Engineer: The target is a DUF4258 domain-containing protein, possibly a single domain of it: MEHDEESIIKNTRFRAHALQRMFQRRIQKDAVYQILVSGEVLEEYPDDLPYPSRLIMGWHEGRPLHVVAAFDSAERKEIVITVYEPDPNKWDLGLRRRRR

The starting nanobody, numbered sequentially like the target, is: QVQLQESGGGLVQAGGSLRLSCAASGRTDDLSNMGWFRQAPGKEREFVATIDLPEGYTYYTDSVKGRFTISRDNAKNTVYLQMNSLKPDDTAVYYCAANDLPGGTLTSPSRADYWGQGTQVTVSS

Co-folded model of the target and the binder:
């Protein structure tokens, strides 16, 4: 167990929608924590309310996952809005850029 | 994949009320947000109100707070915009919009994946 992972666990909250999707798709919280720590930011949404958010990509157990998370800079907390496997019909072969 | 159909627009006197409806059909299970934008002649399409479908959080542009209410029928994929105390400045084409994953909060036209055809609201003095 690493201290960085313990810090992200304590400072991450999940929206109900995200938990519902994770349950339906059998995505573990550990996958999301790993992606929040070491994933690649693909898009930023600075105008999101109540906090700015971004789209992050990573891999867990061979699955490509996209995580949308807001960051509350005052409380220094991550808020997971949703998690999903990117649809290759909507994303390019690298699953990192939207198709036209 | 998702079709949006607005209804309820029309002509109303200042101070009056209108209720807009937007029905979503098709593959609606993945929708994350629905909302309303408006476009007056010669202006850019602007955010009016949005609702987060799973949890029901609502957000409004400042000029409509206290006068407009967005709501959703939980049994249907239909959202409503109740517009009260209407002013001539509210005159515009109102567009329903929605996004699916990875949508984020629907407060900008660039965040919309789907649009309705629009419904005219005209507020006379």
């Amino acid at each position: 167990m690493e201290h960085d992972e313990e810090s992200i666990i304590k400072n991450t909250r999940f929206r109900a929608h995200a938990l519902q999707r994770m349950f339906q798709r059998r995505i573990q919280k550990d996958a999301v924590y790993q992606i929040l720590v070491s994933g690649e930011v693909l898009e930023e949404y600075p105008d999101d309310l109540p906090y700015p958010s971004r789209l992050i990509m990573g891999w867990h157990e061979g699955r490509p996952l996209h995580v949308v998370a807001a960051f509350d800079s005052a409380e220094r907390k991550e808020i997971v809005i949703t998690v999903y496997e990117p649809d290759p019909n909507k994303w390019d072969l690298g699953l990192r850029r939207r198709r036209r | 994949q998702v079709q949006l159909q607005e209804s309820g627009g029309g002509l109303v006197q200042a101070g009056g009320s209108l209720r807009l409806s937007c029905a979503a059909s098709g593959r609606t299970d993945d929708l994350s947000n629905m909302g309303w934008f408006r476009q007056a002649p010669g202006k850019e399409r602007e955010f009016v109100a949005t609702i987060d479908l799973p949890e029901g959080y609502t957000y409004y542009t400042d000029s409509v707070k206290g006068r407009f209410t967005i709501s959703r029928d939980n049994a249907k994929n239909t959202v409503y915009l109740q517009m009260n105390s209407l002013k001539p400045d509210d005159t515009a084409v109102y567009y329903c919009a929605a996004n699916d994953l990875p949508g984020g909060t629907l407060t900008s036209p660039s965040r919309a994946d789907y649009w309705g055809q629009g419904t005219q609201v005209t507020v006379s003095s």

Analyst: All structures and mutation effects here are inferred by computation, not measured.

Engineer: Briefly, what does the binder mutation Asp29Glu do to binding?

Analyst: No predicted effect. Asp29 in CDR1 only grazes the target's Arg21, and the longer glutamate finds no lasting partner. The starting design remains the reference.

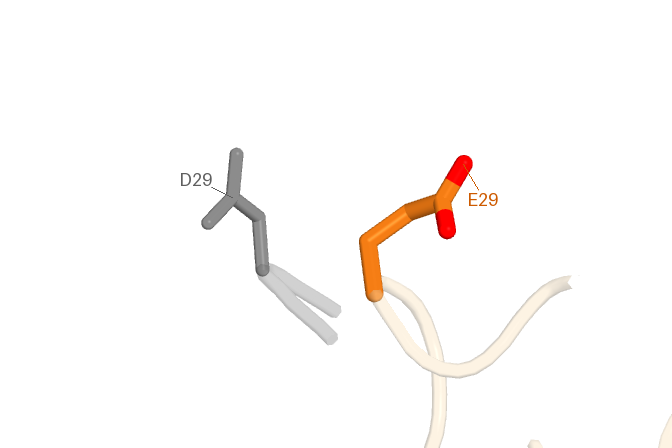
Asp29Glu, with no target residue near enough to draw; close-ups show old side chains in gray, new ones in orange and target residues in blue. Throughout, dashed lines are the polar contacts of just the one model drawn; the text follows the consensus of the predictions, so the two can differ.

Engineer: Is Asp52Trp with Asp100Phe likely to gain or lose affinity?

Analyst: Neither, by prediction. CDR2's Asp52 trades a salt bridge with target Arg15 for tryptophan packing against His17 and Ile81. In CDR3, Asp100's bridge to target Lys90 goes unreplaced. Elsewhere, binder Thr105 gains a hydrogen bond to target Asp48, while binder Arg111 loses its bridge there. Gains and losses may cancel.

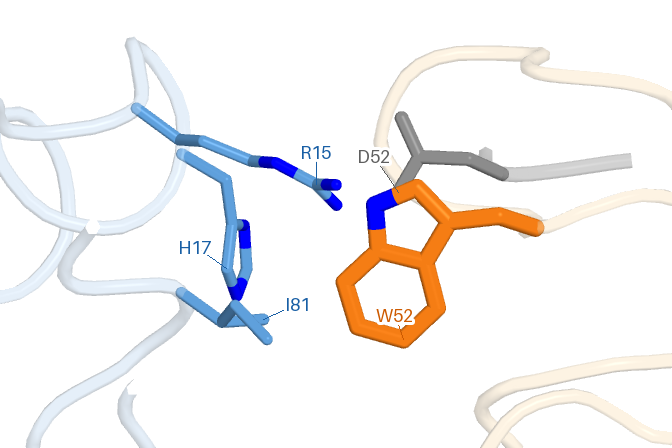
Asp52Trp with target Arg15, His17 and Ile81.

Engineer: What does Pro102Ser do to affinity?

Analyst: It is predicted to leave it about the same. This CDR3 proline rests against target Leu55, Tyr84, Trp91 and Arg98. Serine keeps the Trp91 contact and hydrogen-bonds to Arg98, perhaps offsetting the lost packing. Thr105 again gains its bond to Asp48.

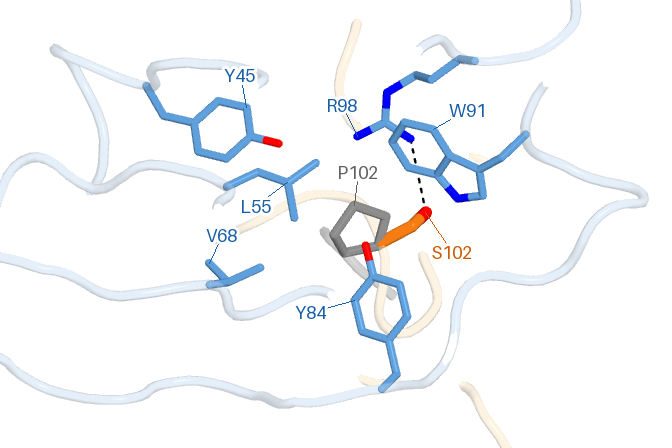
Pro102Ser with target Leu55, Tyr84, Trp91 and Arg98.

Engineer: Would Tyr59Pro tighten or loosen the grip?

Analyst: Loosen it, in the prediction. CDR2's Tyr59 lies against target Leu49 and Pro50. Proline removes the aromatic ring and may distort the backbone, though the variant's placement is too uncertain to tell.

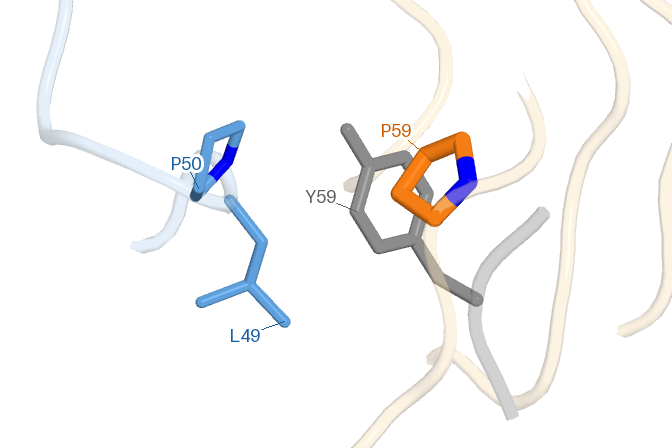
Tyr59Pro with target Leu49 and Pro50.

Engineer: Does Glu55Ser weaken or strengthen the association?

Analyst: It is predicted to weaken it. Glu55 in CDR2 lies along target Arg15, forms a salt bridge with it and hydrogen-bonds to Ala16's backbone. The variant has no reliable pose, but serine presumably lacks the necessary reach and charge.

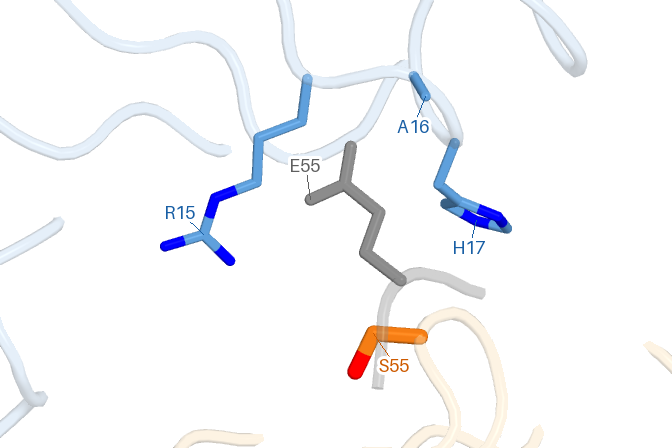
Glu55Ser with target Arg15, Ala16 and His17.

Engineer: What is the predicted consequence of Glu55Gln with Tyr59Trp?

Analyst: Decline. Glutamine keeps the length but drops the charge facing Arg15, while tryptophan enlarges the ring beside Leu49 and Pro50. The complex is uncertain, and either mutation could be responsible.

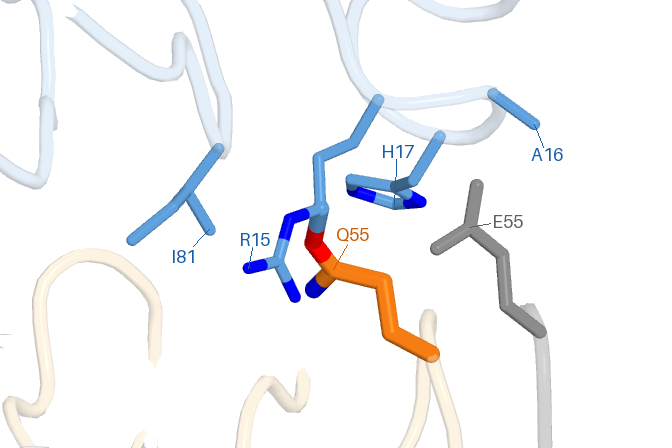
Glu55Gln with target Arg15, Ala16, His17 and Ile81.

Engineer: Briefly, how does Gly104Glu affect binding?

Analyst: It greatly impairs predicted binding. This CDR3 glycine just brushes target Asp48. No dependable pose emerges, but a carboxylate beside that acidic residue would plausibly be repelled.

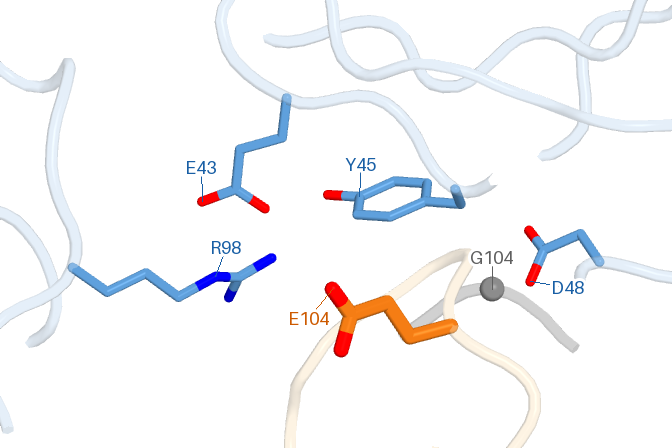
Gly104Glu with target Glu43, Tyr45, Asp48 and Arg98.

Engineer: Should Leu101Tyr gain or lose affinity?

Analyst: Predicted affinity holds. Leu101 in CDR3 only skims target Arg21, Thr82 and Tyr84. Tyrosine settles against His17, Thr82 and Tyr84 and hydrogen-bonds to His17, so extra contacts do not guarantee a gain.

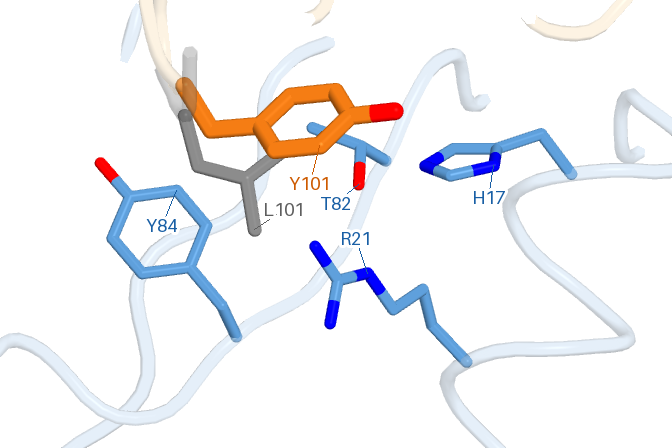
Leu101Tyr with target His17, Arg21, Thr82 and Tyr84.

Engineer: What does Glu55Tyr do to affinity?

Analyst: It reduces predicted affinity. The variant cannot be placed reliably, but a neutral ring cannot replace the salt bridge to Arg15. Both a smaller and a larger side chain fall short, which suggests charge matters.

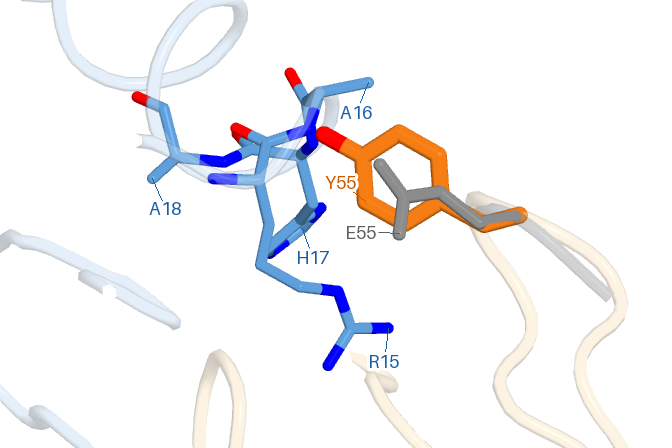
Glu55Tyr laid onto the reference pose, with target Arg15, Ala16, His17 and Ala18.

Engineer: Would Asp52Gln tighten or loosen the grip?

Analyst: Loosen it, computationally, leaving the pose uncertain. Glutamine gives up the salt bridge to Arg15. So does tryptophan in the earlier paired trial, but its broad ring may compensate through packing that glutamine cannot supply.

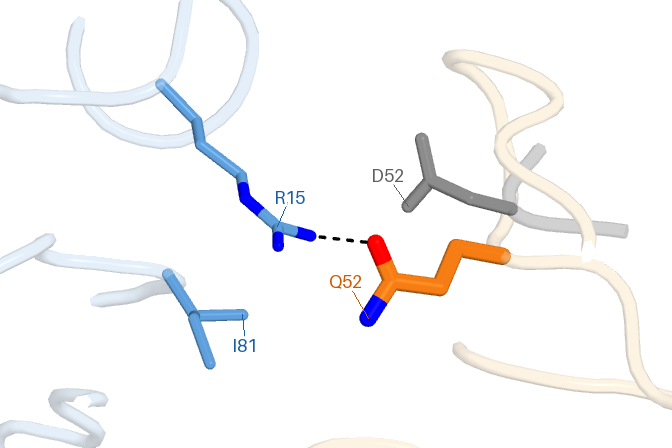
Asp52Gln with target Arg15 and Ile81.

Engineer: Does Leu101Arg weaken or strengthen the association?

Analyst: It strengthens the predicted association and becomes the reference. In place of leucine's glancing contacts, arginine lies against target Arg98. Arginines can stack, but their like charges are close, and the contacts do not clearly explain the gain. Thr105 also bonds to Asp48, as it does in trials that bring no benefit.

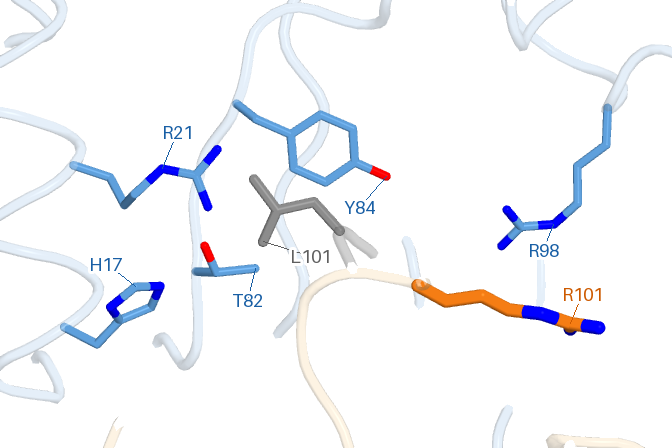
Leu101Arg with target His17, Arg21, Thr82, Tyr84 and Arg98.

Engineer: What is predicted for Gly104Val with Thr107Val?

Analyst: Improvement, and a large one; both join the reference. In CDR3, Val104 packs against target Tyr45, where glycine only brushes Asp48, Val68 and Ile81. Val107 gives up threonine's hydrogen bond to Asp47's backbone and nestles against Asp47 and Leu49. Binder Glu55 and Thr105 lose their bonds to the backbones of Ala16 and Leu49. Better nonpolar packing may outweigh those losses, but neither valine can be credited alone.

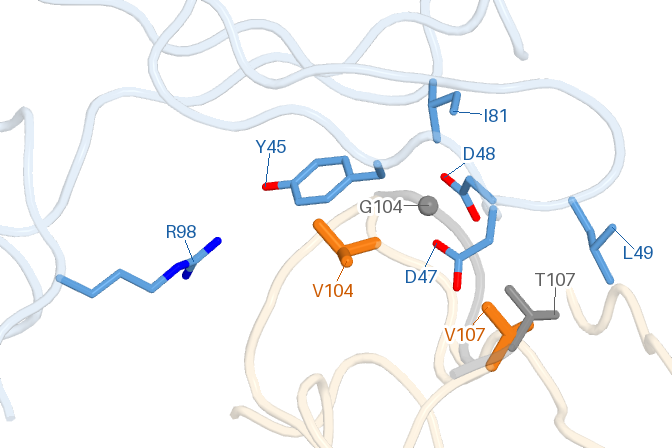
Gly104Val and Thr107Val with target Tyr45, Asp47, Asp48 and Leu49.

Engineer: Briefly, what do Tyr59Trp and Gly103Gln together do to binding?

Analyst: They severely impair predicted binding, with no trustworthy pose. CDR3's Gly103 sits near target Asp48, Val68, Ile81 and Thr82, where a side chain may not fit. Tryptophan could equally disturb the packing against Leu49 and Pro50.

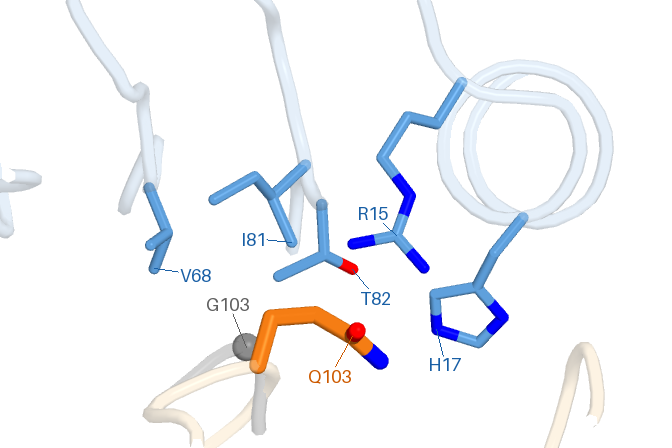
Gly103Gln with target Arg15, His17, Val68, Ile81 and Thr82.

Engineer: Is Val104Tyr with Thr105Ile likely to gain or lose affinity?

Analyst: It is predicted to lose a great deal. Tyrosine may be too bulky for valine's place against Tyr45, and isoleucine lacks the hydroxyl that CDR3's Thr105 offers Asp48. The pose is unresolved, and the two effects cannot be separated.

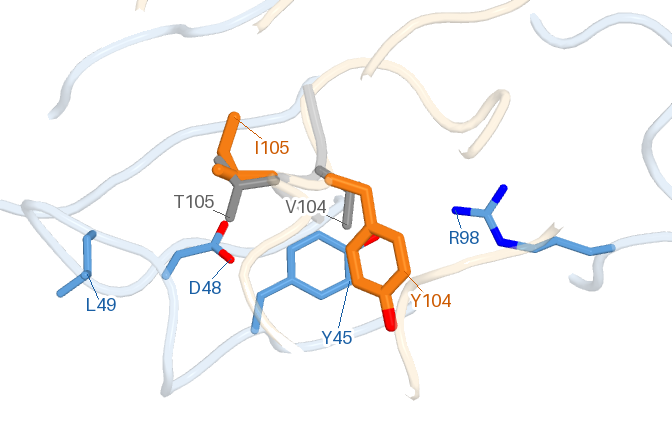
Val104Tyr and Thr105Ile with target Tyr45, Asp48, Leu49 and Arg98.

Engineer: What does Arg101Ser do to affinity?

Analyst: It lowers predicted affinity. Serine hydrogen-bonds to target Arg98 and removes the like-charge pairing, but loses the packing. Arginine's long contact with Arg98 may therefore be worth more than the repulsion costs.

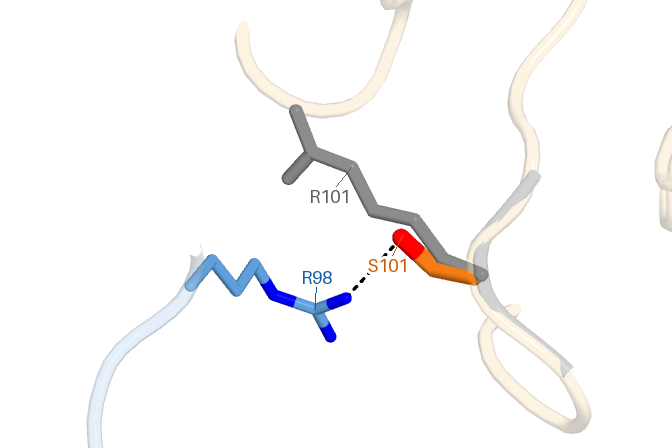
Arg101Ser with target Arg98.

Engineer: Would Glu55Tyr tighten or loosen the grip of the current reference?

Analyst: Loosen it sharply, in the prediction. Here Glu55 bridges to Arg15, leans on His17 and hydrogen-bonds to that histidine's backbone. Tyrosine again leaves the pose uncertain, so the CDR3 changes apparently do not make the glutamate dispensable.

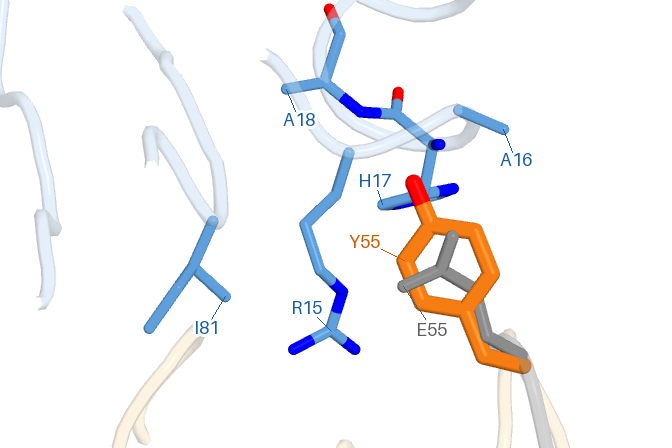
Glu55Tyr laid onto the reference pose, with target Arg15, Ala16, His17 and Ile81.

Engineer: Does Thr105His weaken or strengthen the association?

Analyst: It greatly strengthens the predicted association and becomes the reference. Threonine packs and hydrogen-bonds at target Asp48. Histidine does too, and adds bonds to Arg15 and Leu49's backbone. Its ring can both donate and accept hydrogen bonds, which probably suits a spot between opposite charges. Binder Tyr59 also bonds to Arg15, and Glu55 regains its Arg15 packing and Ala16 bond, although Arg111 loses its bridge to Asp48.

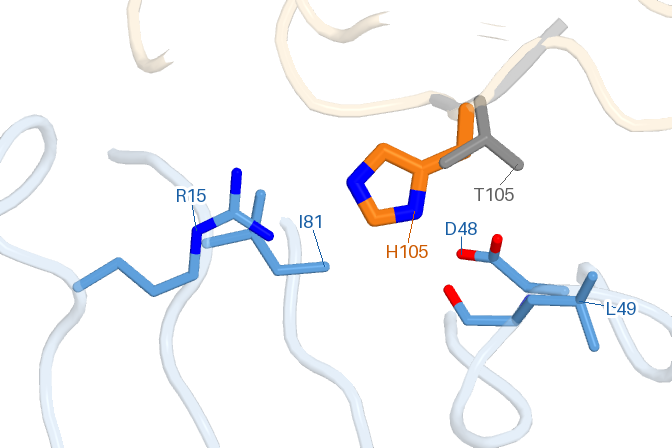
Thr105His with target Arg15, Asp48, Leu49 and Ile81.

Engineer: What is predicted for Tyr57Asp with Gly103Tyr?

Analyst: Decline, a steep one, without a credible pose. Aspartate removes the CDR2 ring lying against target Arg15, despite offering a complementary charge. Tyrosine at 103 may crowd Val68, Ile81 and Thr82, which glycine only grazes. Either could account for it.

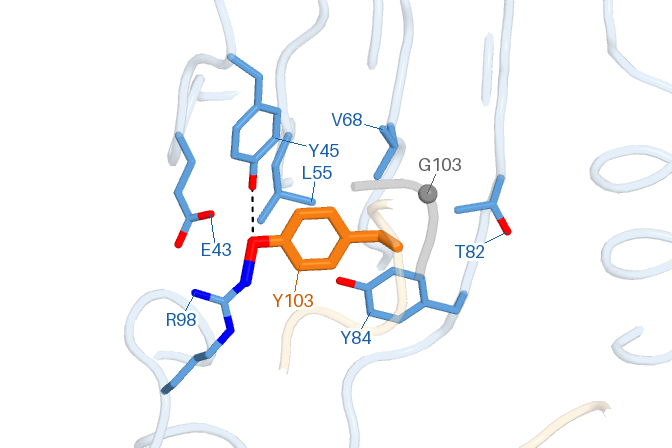
Gly103Tyr with target Tyr45, Leu55, Val68, Thr82 and Tyr84.

Engineer: Which design is best overall?

Analyst: The one carrying Leu101Arg, Gly104Val, Thr105His and Thr107Val. It has a confidently modelled interface and far better predicted binding than the start: QVQLQESGGGLVQAGGSLRLSCAASGRTDDLSNMGWFRQAPGKEREFVATIDLPEGYTYYTDSVKGRFTISRDNAKNTVYLQMNSLKPDDTAVYYCAANDRPGVHLVSPSRADYWGQGTQVTVSS

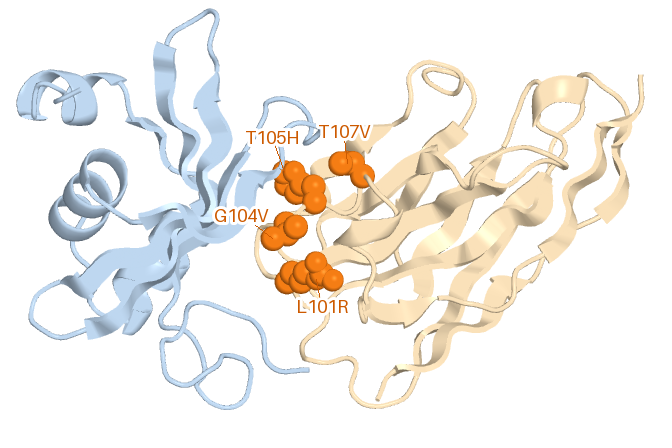
The final complex, with the target pale blue, the binder pale orange and side chains differing from the start as orange spheres.

Engineer: What does this target want from a binder?

Analyst: The predictions favor surrounding target Arg15 with the binder's acidic Asp52 and Glu55, aromatic Tyr57 and Tyr59, and hydrogen-bonding His105, which also reaches Asp48. They favor compact nonpolar valines at 104 and 107, as a pair, against target Tyr45 and Leu49, and arginine at 101 against Arg98. Binder positions 29 and 102 tolerate the replacements tried.

They disfavor removing Glu55's charge, glutamine at 52, proline at 59, serine at 101 and glutamate at 104. Keeping Gly103 and avoiding bulky rings at 104 or tryptophan at 59 also looks prudent, though that evidence comes only from paired mutations.